Engineer: How does a binder grip helices where hydrophobic side chains lie among charged ones? The target is a HicA family addiction module toxin from Cyanobacteriota: MPKKVRELKSILKQAGFTHKPAKGSHSKWKHPKLSTSIIIAGKDGDDAKSYLEKEVNEALEELNKIEQEEREEQEKKQE

The starting nanobody is: QVQLVESGGALVQPGGSLRLSCAASGFTSGISILRWYRQAPGKEREWVAGIIIRYNFPSYEDSVKGRFTISRDDARNTVYLQMNSLKPEDTAVYYCAARGSRARRGGGSYEYWGQGTQVTVSS

In silico complex, binder last:
């Protein structure tokens, strides 16, 4: 089952992304630790297209990697 | 000792269902990402599904979307793959792989693999 657009927005918000309106009905989602942004189009009740699901998954995997590296750096400083 | 153990593989008829389990032990800070792969005879291993644990964000290869579902039991450090509407092309050895950290060592997380469980879909 494809995810709904609202489900992708919800997980991005949970992960610490913020958003602002973009062209038309689009929204632009950014995270301070990531250099790229995600543009989401469509209504919250629409099925998300596969490319958007892939894009969100890739961003969350990168964020997970960055945050894991930060935890390791914090542990070194506490020594 | 880090260990992943798959179970639940069986012979089923087309249209049937199975639930695979991947039980994890020995990770000091838990699993960050768990992925399911499969390998049919004579073919390369291919990704099937995965989940980013921190965000509870599952993803699926297109041919299994709507048929396969990842779920988890955090108390038992176990992730499940519910496989419905099985087809002969789903026949393969299924592997789980998990990325986790042995926090005492820099350079962080490693990917660990189970030994696999056989799924056969045949009439």
């Amino acid at each position: 089952m494809p995810k709904k657009v609202r489900e992708l927005k919800s997980i991005l918000k949970q992960a610490g992304f913020t958003h602002k309106p973009a062209k038309g009905s689009h929204s632009k989602w950014k995270h301070p630790k990531l250099s790229t942004s995600i543009i989401i189009a469509g209504k919250d009740g629409d099925d998300a297209k596969s490319y958007l699901e892939k894009e969100v998954n890739e961003a969350l995997e990168e964020l997970n990697k960055i945050e894991q590296e930060e935890r390791e750096e914090q542990e070194k400083k506490q020594e | 000792q880090v260990q992943l153990v798959e179970s639940g593989g069986a012979l089923v008829q087309p249209g049937g269902s199975l639930r695979l389990s991947c039980a994890a032990s020995g990770f000091t800070s838990g699993i960050s990402i768990l992925r399911w792969y499969r390998q049919a005879p004579g073919k390369e291993r291919e990704w099937v599904a995965g989940i980013i644990i921190r965000y509870n964000f599952p993803s699926y290869e297109d041919s299994v979307k709507g048929r396969f579902t990842i779920s988890r039991d955090d108390a038992r450090n176990t992730v499940y793959l519910q496989m419905n509407s099985l087809k002969p092309e789903d026949t393969a050895v299924y592997y789980c792989a998990a990325r986790g950290s042995r926090a005492r060592r820099g350079g962080g997380s490693y990917e660990y693999w189970g030994q696999g469980t056989q799924v056969t879909v045949s009439s």

Analyst: It has to cover nonpolar surface while pairing charges. With each chain numbered sequentially, binder I52, Y55 and F57 in CDR2 gather around target L60, while binder R35, R54 and K65 form salt bridges with target E61, E67 and E53, respectively. All structures and binding changes here are computed, and none is confirmed by measurement.

Engineer: Each step mutates the reference, the best binder so far. Does G108→Y damage the interface?

Analyst: No, predicted binding benefits, and this becomes the reference. In CDR3, glycine only grazes target E72. Tyrosine rests against target Q68 and makes a backbone hydrogen bond with E72, while binder S101 also reaches Q68. The added contact may explain the gain.

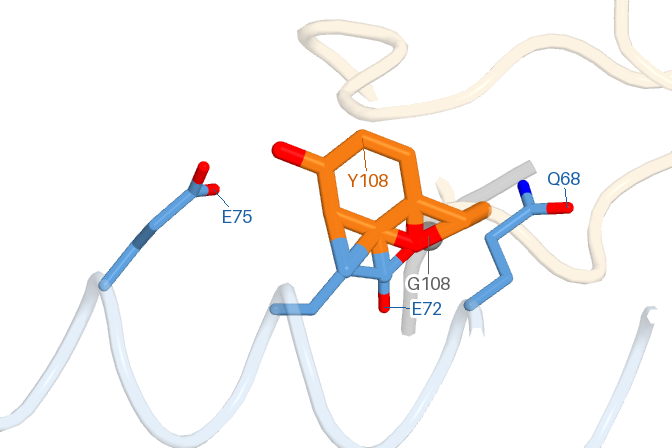
G108→Y near target Q68, E72 and E75, with the old side chain gray, the new one orange and target residues blue. The close-ups each come from a single predicted structure, whose polar contacts are dashed; the description keeps to bonds found in a majority of the models.

Engineer: How would you classify I52→Y?

Analyst: Strongly affinity-reducing, by prediction. Isoleucine nestles against target L60, E61 and N64. With tyrosine the complex cannot be placed reliably, perhaps because the ring is too bulky.

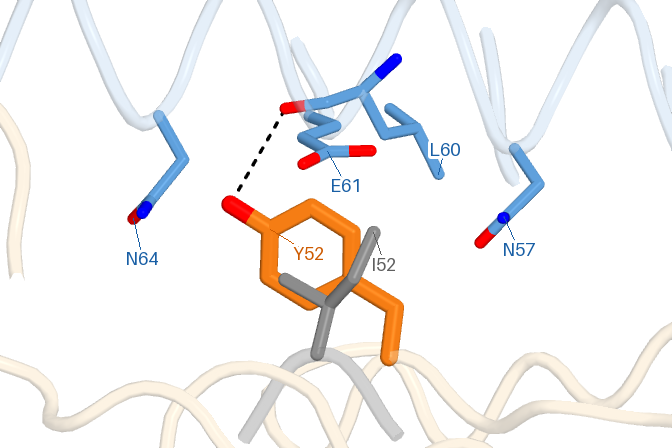
I52→Y beside target N57, L60, E61 and N64.

Engineer: Is the binder improved by R54→K?

Analyst: It appears not; modelled binding worsens. Lysine keeps the salt bridge to target E67 and avoids arginine's closeness to the positive target R71. However, binder I52 loses contact with target N64, which may outweigh that relief.

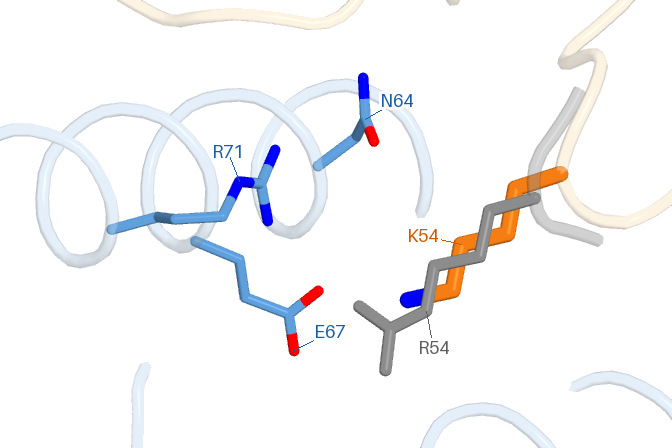
R54→K with target N64, E67 and R71.

Engineer: Does P58→A harm the interface?

Analyst: No, it is predicted to help, and it joins the reference. This CDR2 proline hardly meets target K3, whereas alanine forms a backbone hydrogen bond with it, plausibly because alanine has the amide hydrogen that proline lacks. Binder Y55 loses contact with target I11.

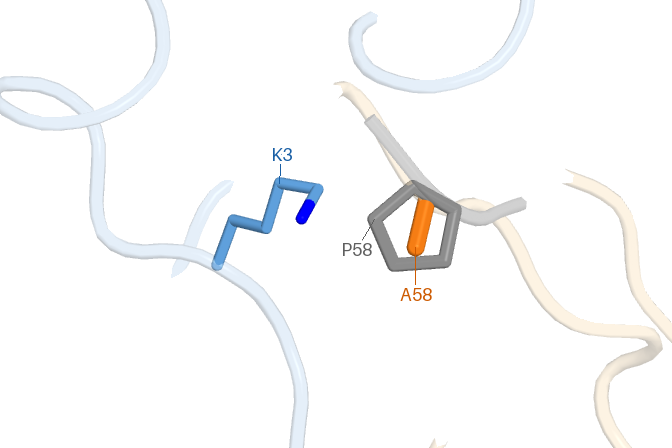
P58→A next to target K3.

Engineer: Is S32→K/I52→L enhancing, reducing or neutral?

Analyst: Sharply reducing for computed affinity. In the reference, S32 in CDR1 hydrogen-bonds to target N64, and I52 fits against target L60, E61 and N64. The variant has no dependable bound structure, and neither mutation can be blamed alone.

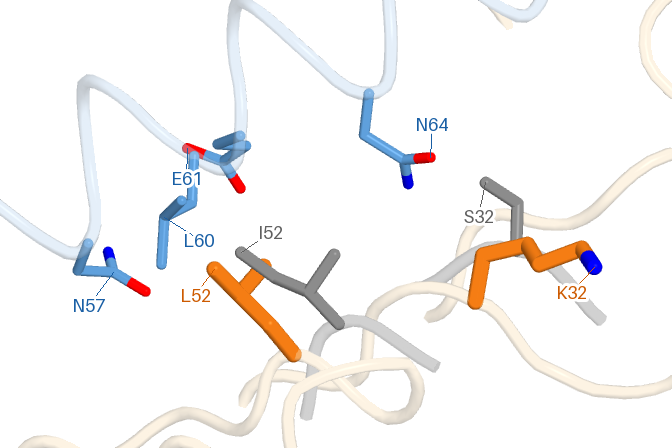
S32→K/I52→L near target N57, L60, E61 and N64.

Engineer: Does G107→K make a better binder?

Analyst: Apparently not; predicted binding is about the same, so the reference stands. This CDR3 glycine skims target E72, and lysine finds no lasting partner despite the opposite charge nearby.

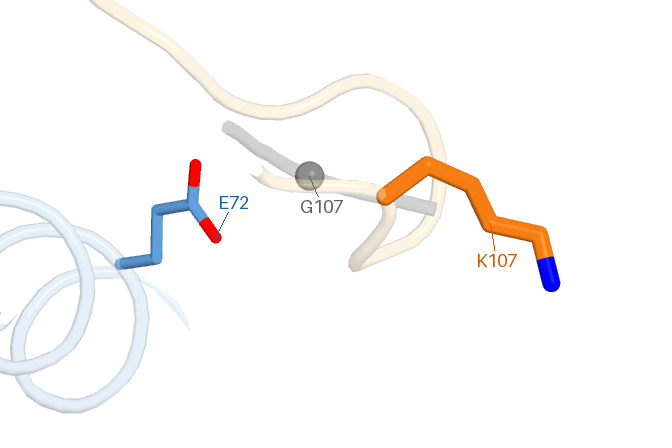
G107→K beside target E72.

Engineer: Would S32→R damage binding?

Analyst: Yes, it is expected to suffer badly. Serine's hydrogen bond to target N64 gives way to packing and hydrogen bonding with target Q68. Arginine also lands near target R71, so repulsion may contribute.

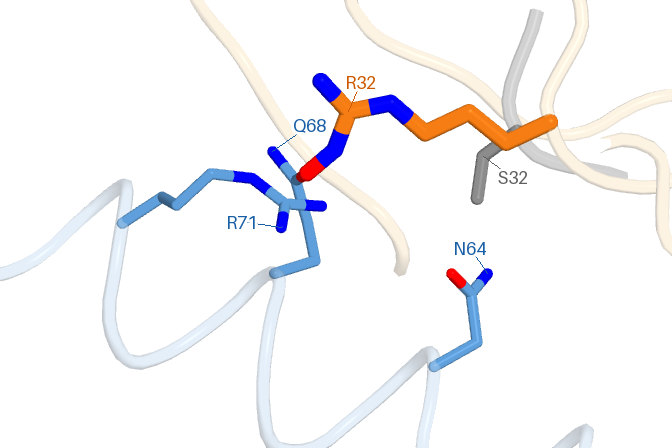
S32→R with target N64, Q68 and R71.

Engineer: How does Y55→F/S59→Y classify?

Analyst: As affinity-enhancing in the predictions, and both mutations carry forward. Position 55 gives up its hydrogen bond to target E67, keeps A15 and L60, and adds L63 and N64. At 59, serine just brushes target N57, while tyrosine lies across E53, K54 and N57. Broader packing probably helps, though this step cannot divide the credit.

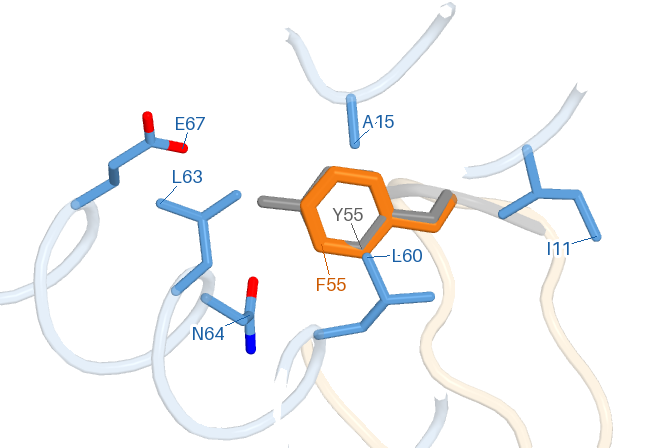
Y55→F among target I11, A15, L60, L63, N64 and E67.

Engineer: Is the reversion Y108→G an improvement?

Analyst: It seems not; computed binding weakens. Tyrosine now leans on target K65, whereas glycine scarcely reaches target E72. Binder A103 also loses its backbone hydrogen bond to E72, suggesting that the ring steadies CDR3.

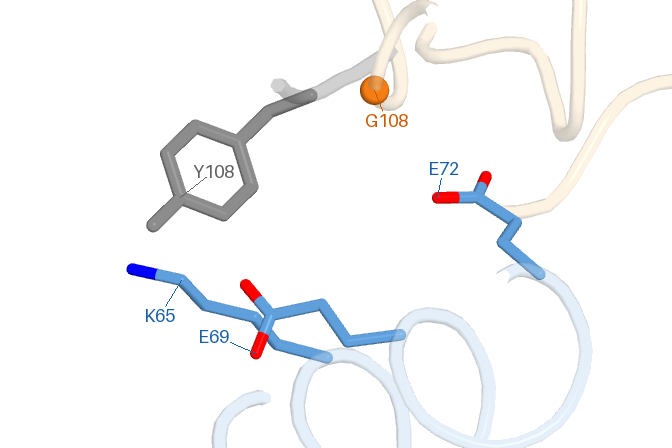
Y108→G near target K65, E69 and E72.

Engineer: Does Y59→R hurt the interface?

Analyst: Yes, predicted binding suffers. Arginine still covers target E53, K54 and N57, so those contacts do not explain it. Elsewhere, binder S32, I52 and F55 lose target Q68, N64 and L63, respectively, which may outweigh a hydrogen bond gained between binder K65 and target S50.

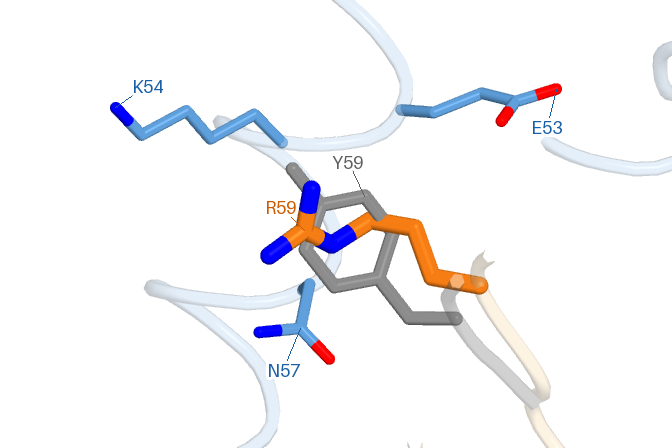
Y59→R against target E53, K54 and N57.

Engineer: Which class does Y59→Q fall into?

Analyst: Affinity-reducing, as modelled. Of tyrosine's target partners, glutamine keeps only N57. Binder F55 also loses target L63 and N64, and binder A103 its bond to target E72. Both replacements suggest that a broad ring suits this surface better than a flexible chain.

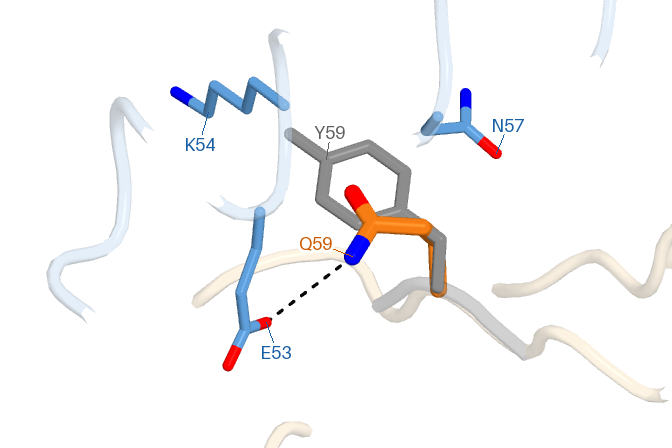
Y59→Q against target E53, K54 and N57.

Engineer: Does I52→R improve the binder?

Analyst: It appears not; predicted binding falls steeply. Arginine keeps contact with target L60, hydrogen-bonds to N57 and forms a salt bridge with E61. But binder R35 loses its own bridge to E61, and binder S32 its bonds to target N64 and Q68. The long, charged side chain seems to disrupt an existing network.

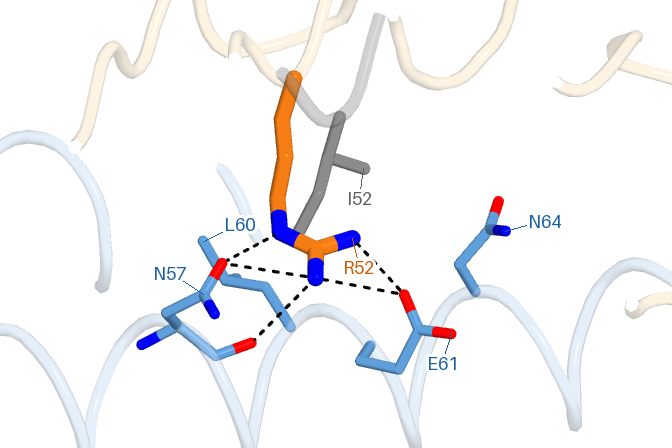
I52→R among target N57, L60, E61 and N64.

Engineer: Is F57→L damaging?

Analyst: Yes, severely, according to the prediction. Phenylalanine spans target K3, L8, I11, V56, N57 and L60. No trustworthy arrangement emerges with leucine, which is hydrophobic but may be too small to bridge both helices.

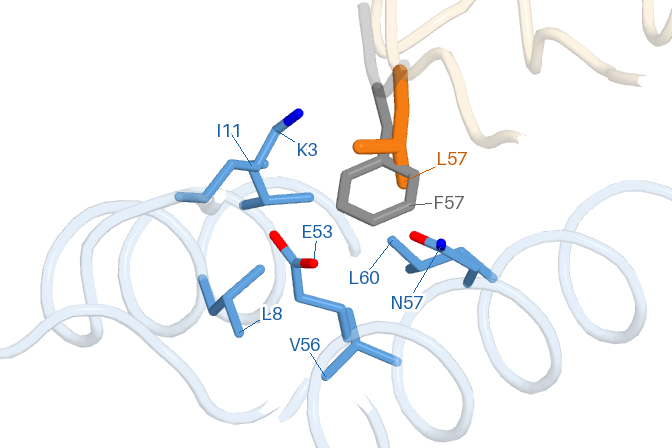
F57→L amid target K3, L8, I11, E53, V56, N57 and L60.

Engineer: How would you class F55→T/Y59→R?

Analyst: Greatly reducing for expected affinity. It removes the ring on target A15, L60, L63 and N64 and the ring on E53, K54 and N57, leaving the binding geometry uncertain. Y59→R alone costs less, so threonine probably adds to the harm.

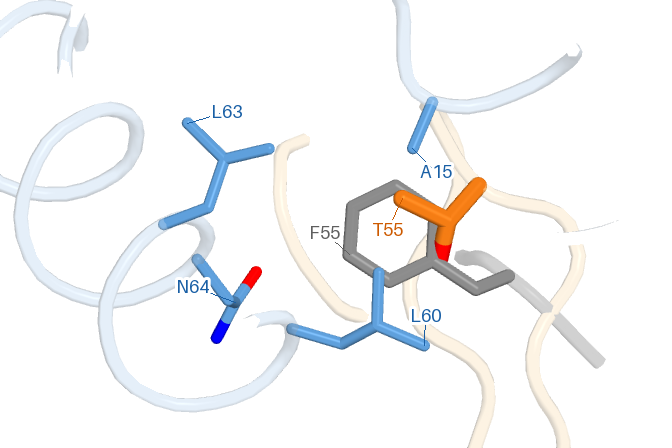
F55→T near target A15, L60, L63 and N64.

Engineer: Is the binder better with R35→K?

Analyst: Apparently not; modelled binding declines. Either residue at this CDR1 position pairs with target E61, but with lysine, binder S32 loses target Q68 and binder F55 loses target L63 and N64. Arginine's wider charged group may position the binder better.

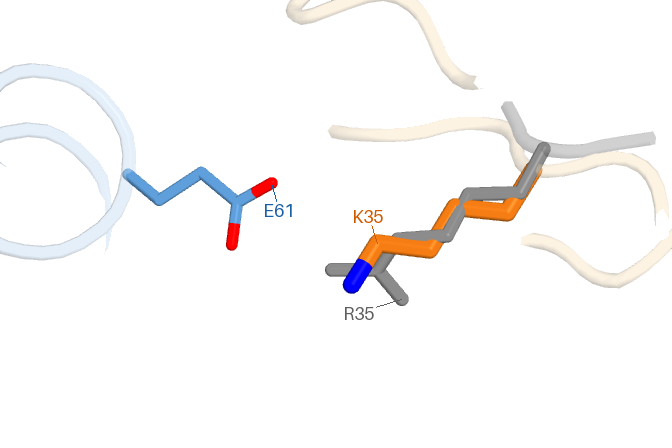
R35→K facing target E61.

Engineer: Does Y108→H weaken the interface?

Analyst: No, binding is predicted to hold, though the reference keeps tyrosine. Histidine gives up target K65 without finding a stable partner, and binder S32 loses its bond to target Q68. The contacts do not explain this tolerance.

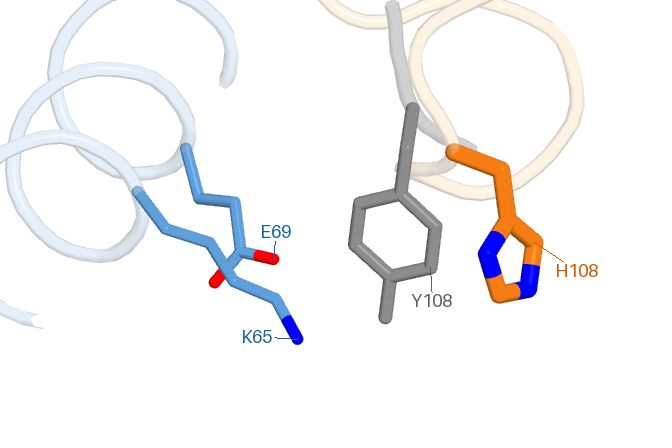
Y108→H beside target K65 and E69.

Engineer: Does S32→D enhance affinity, reduce it or leave it alone?

Analyst: It reduces predicted affinity. Serine hydrogen-bonds to target N64 and Q68, aspartate only to N64. Binder I52 and F55 also lose some packing, so a charge here may unsettle the neighboring fit.

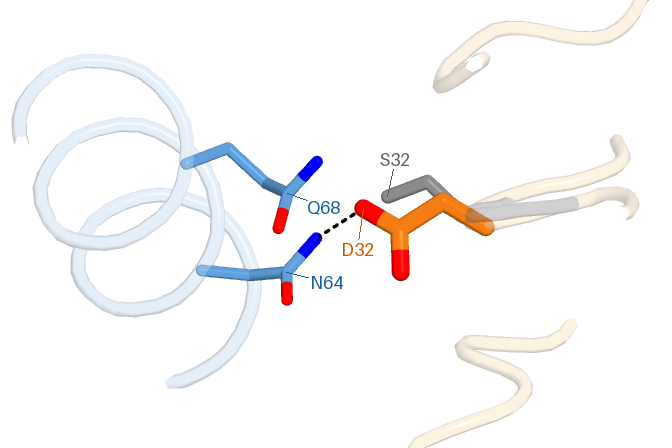
S32→D with target N64 and Q68.

Engineer: Which design is best overall?

Analyst: Y55→F/P58→A/S59→Y/G108→Y, which is predicted to bind far better than the start and has a confidently modelled interface: QVQLVESGGALVQPGGSLRLSCAASGFTSGISILRWYRQAPGKEREWVAGIIIRFNFAYYEDSVKGRFTISRDDARNTVYLQMNSLKPEDTAVYYCAARGSRARRGGYSYEYWGQGTQVTVSS

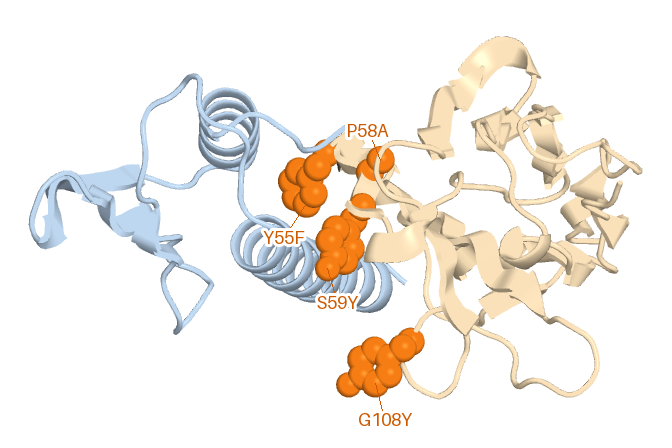
The final complex, with the target pale blue, the binder pale orange and side chains that differ from the start as orange spheres.

Engineer: What does this target want from a binder?

Analyst: The predictions favor a closely fitted hydrophobic core around target L60, made of binder I52, F57 and an aromatic residue at 55. Beside it, they favor alanine at 58 for a backbone bond to target K3, and tyrosine at 59 across target E53, K54 and N57. At the edges, they prefer arginine over lysine at binder 35 and 54, paired with target E61 and E67, along with a small, neutral hydrogen bonder at binder 32 and a ring, tyrosine or histidine, at 108.

They argue against bulk or charge at binder 52, charge of either sign at 32, and replacing the rings at 55, 57 or 59 with smaller or more flexible side chains.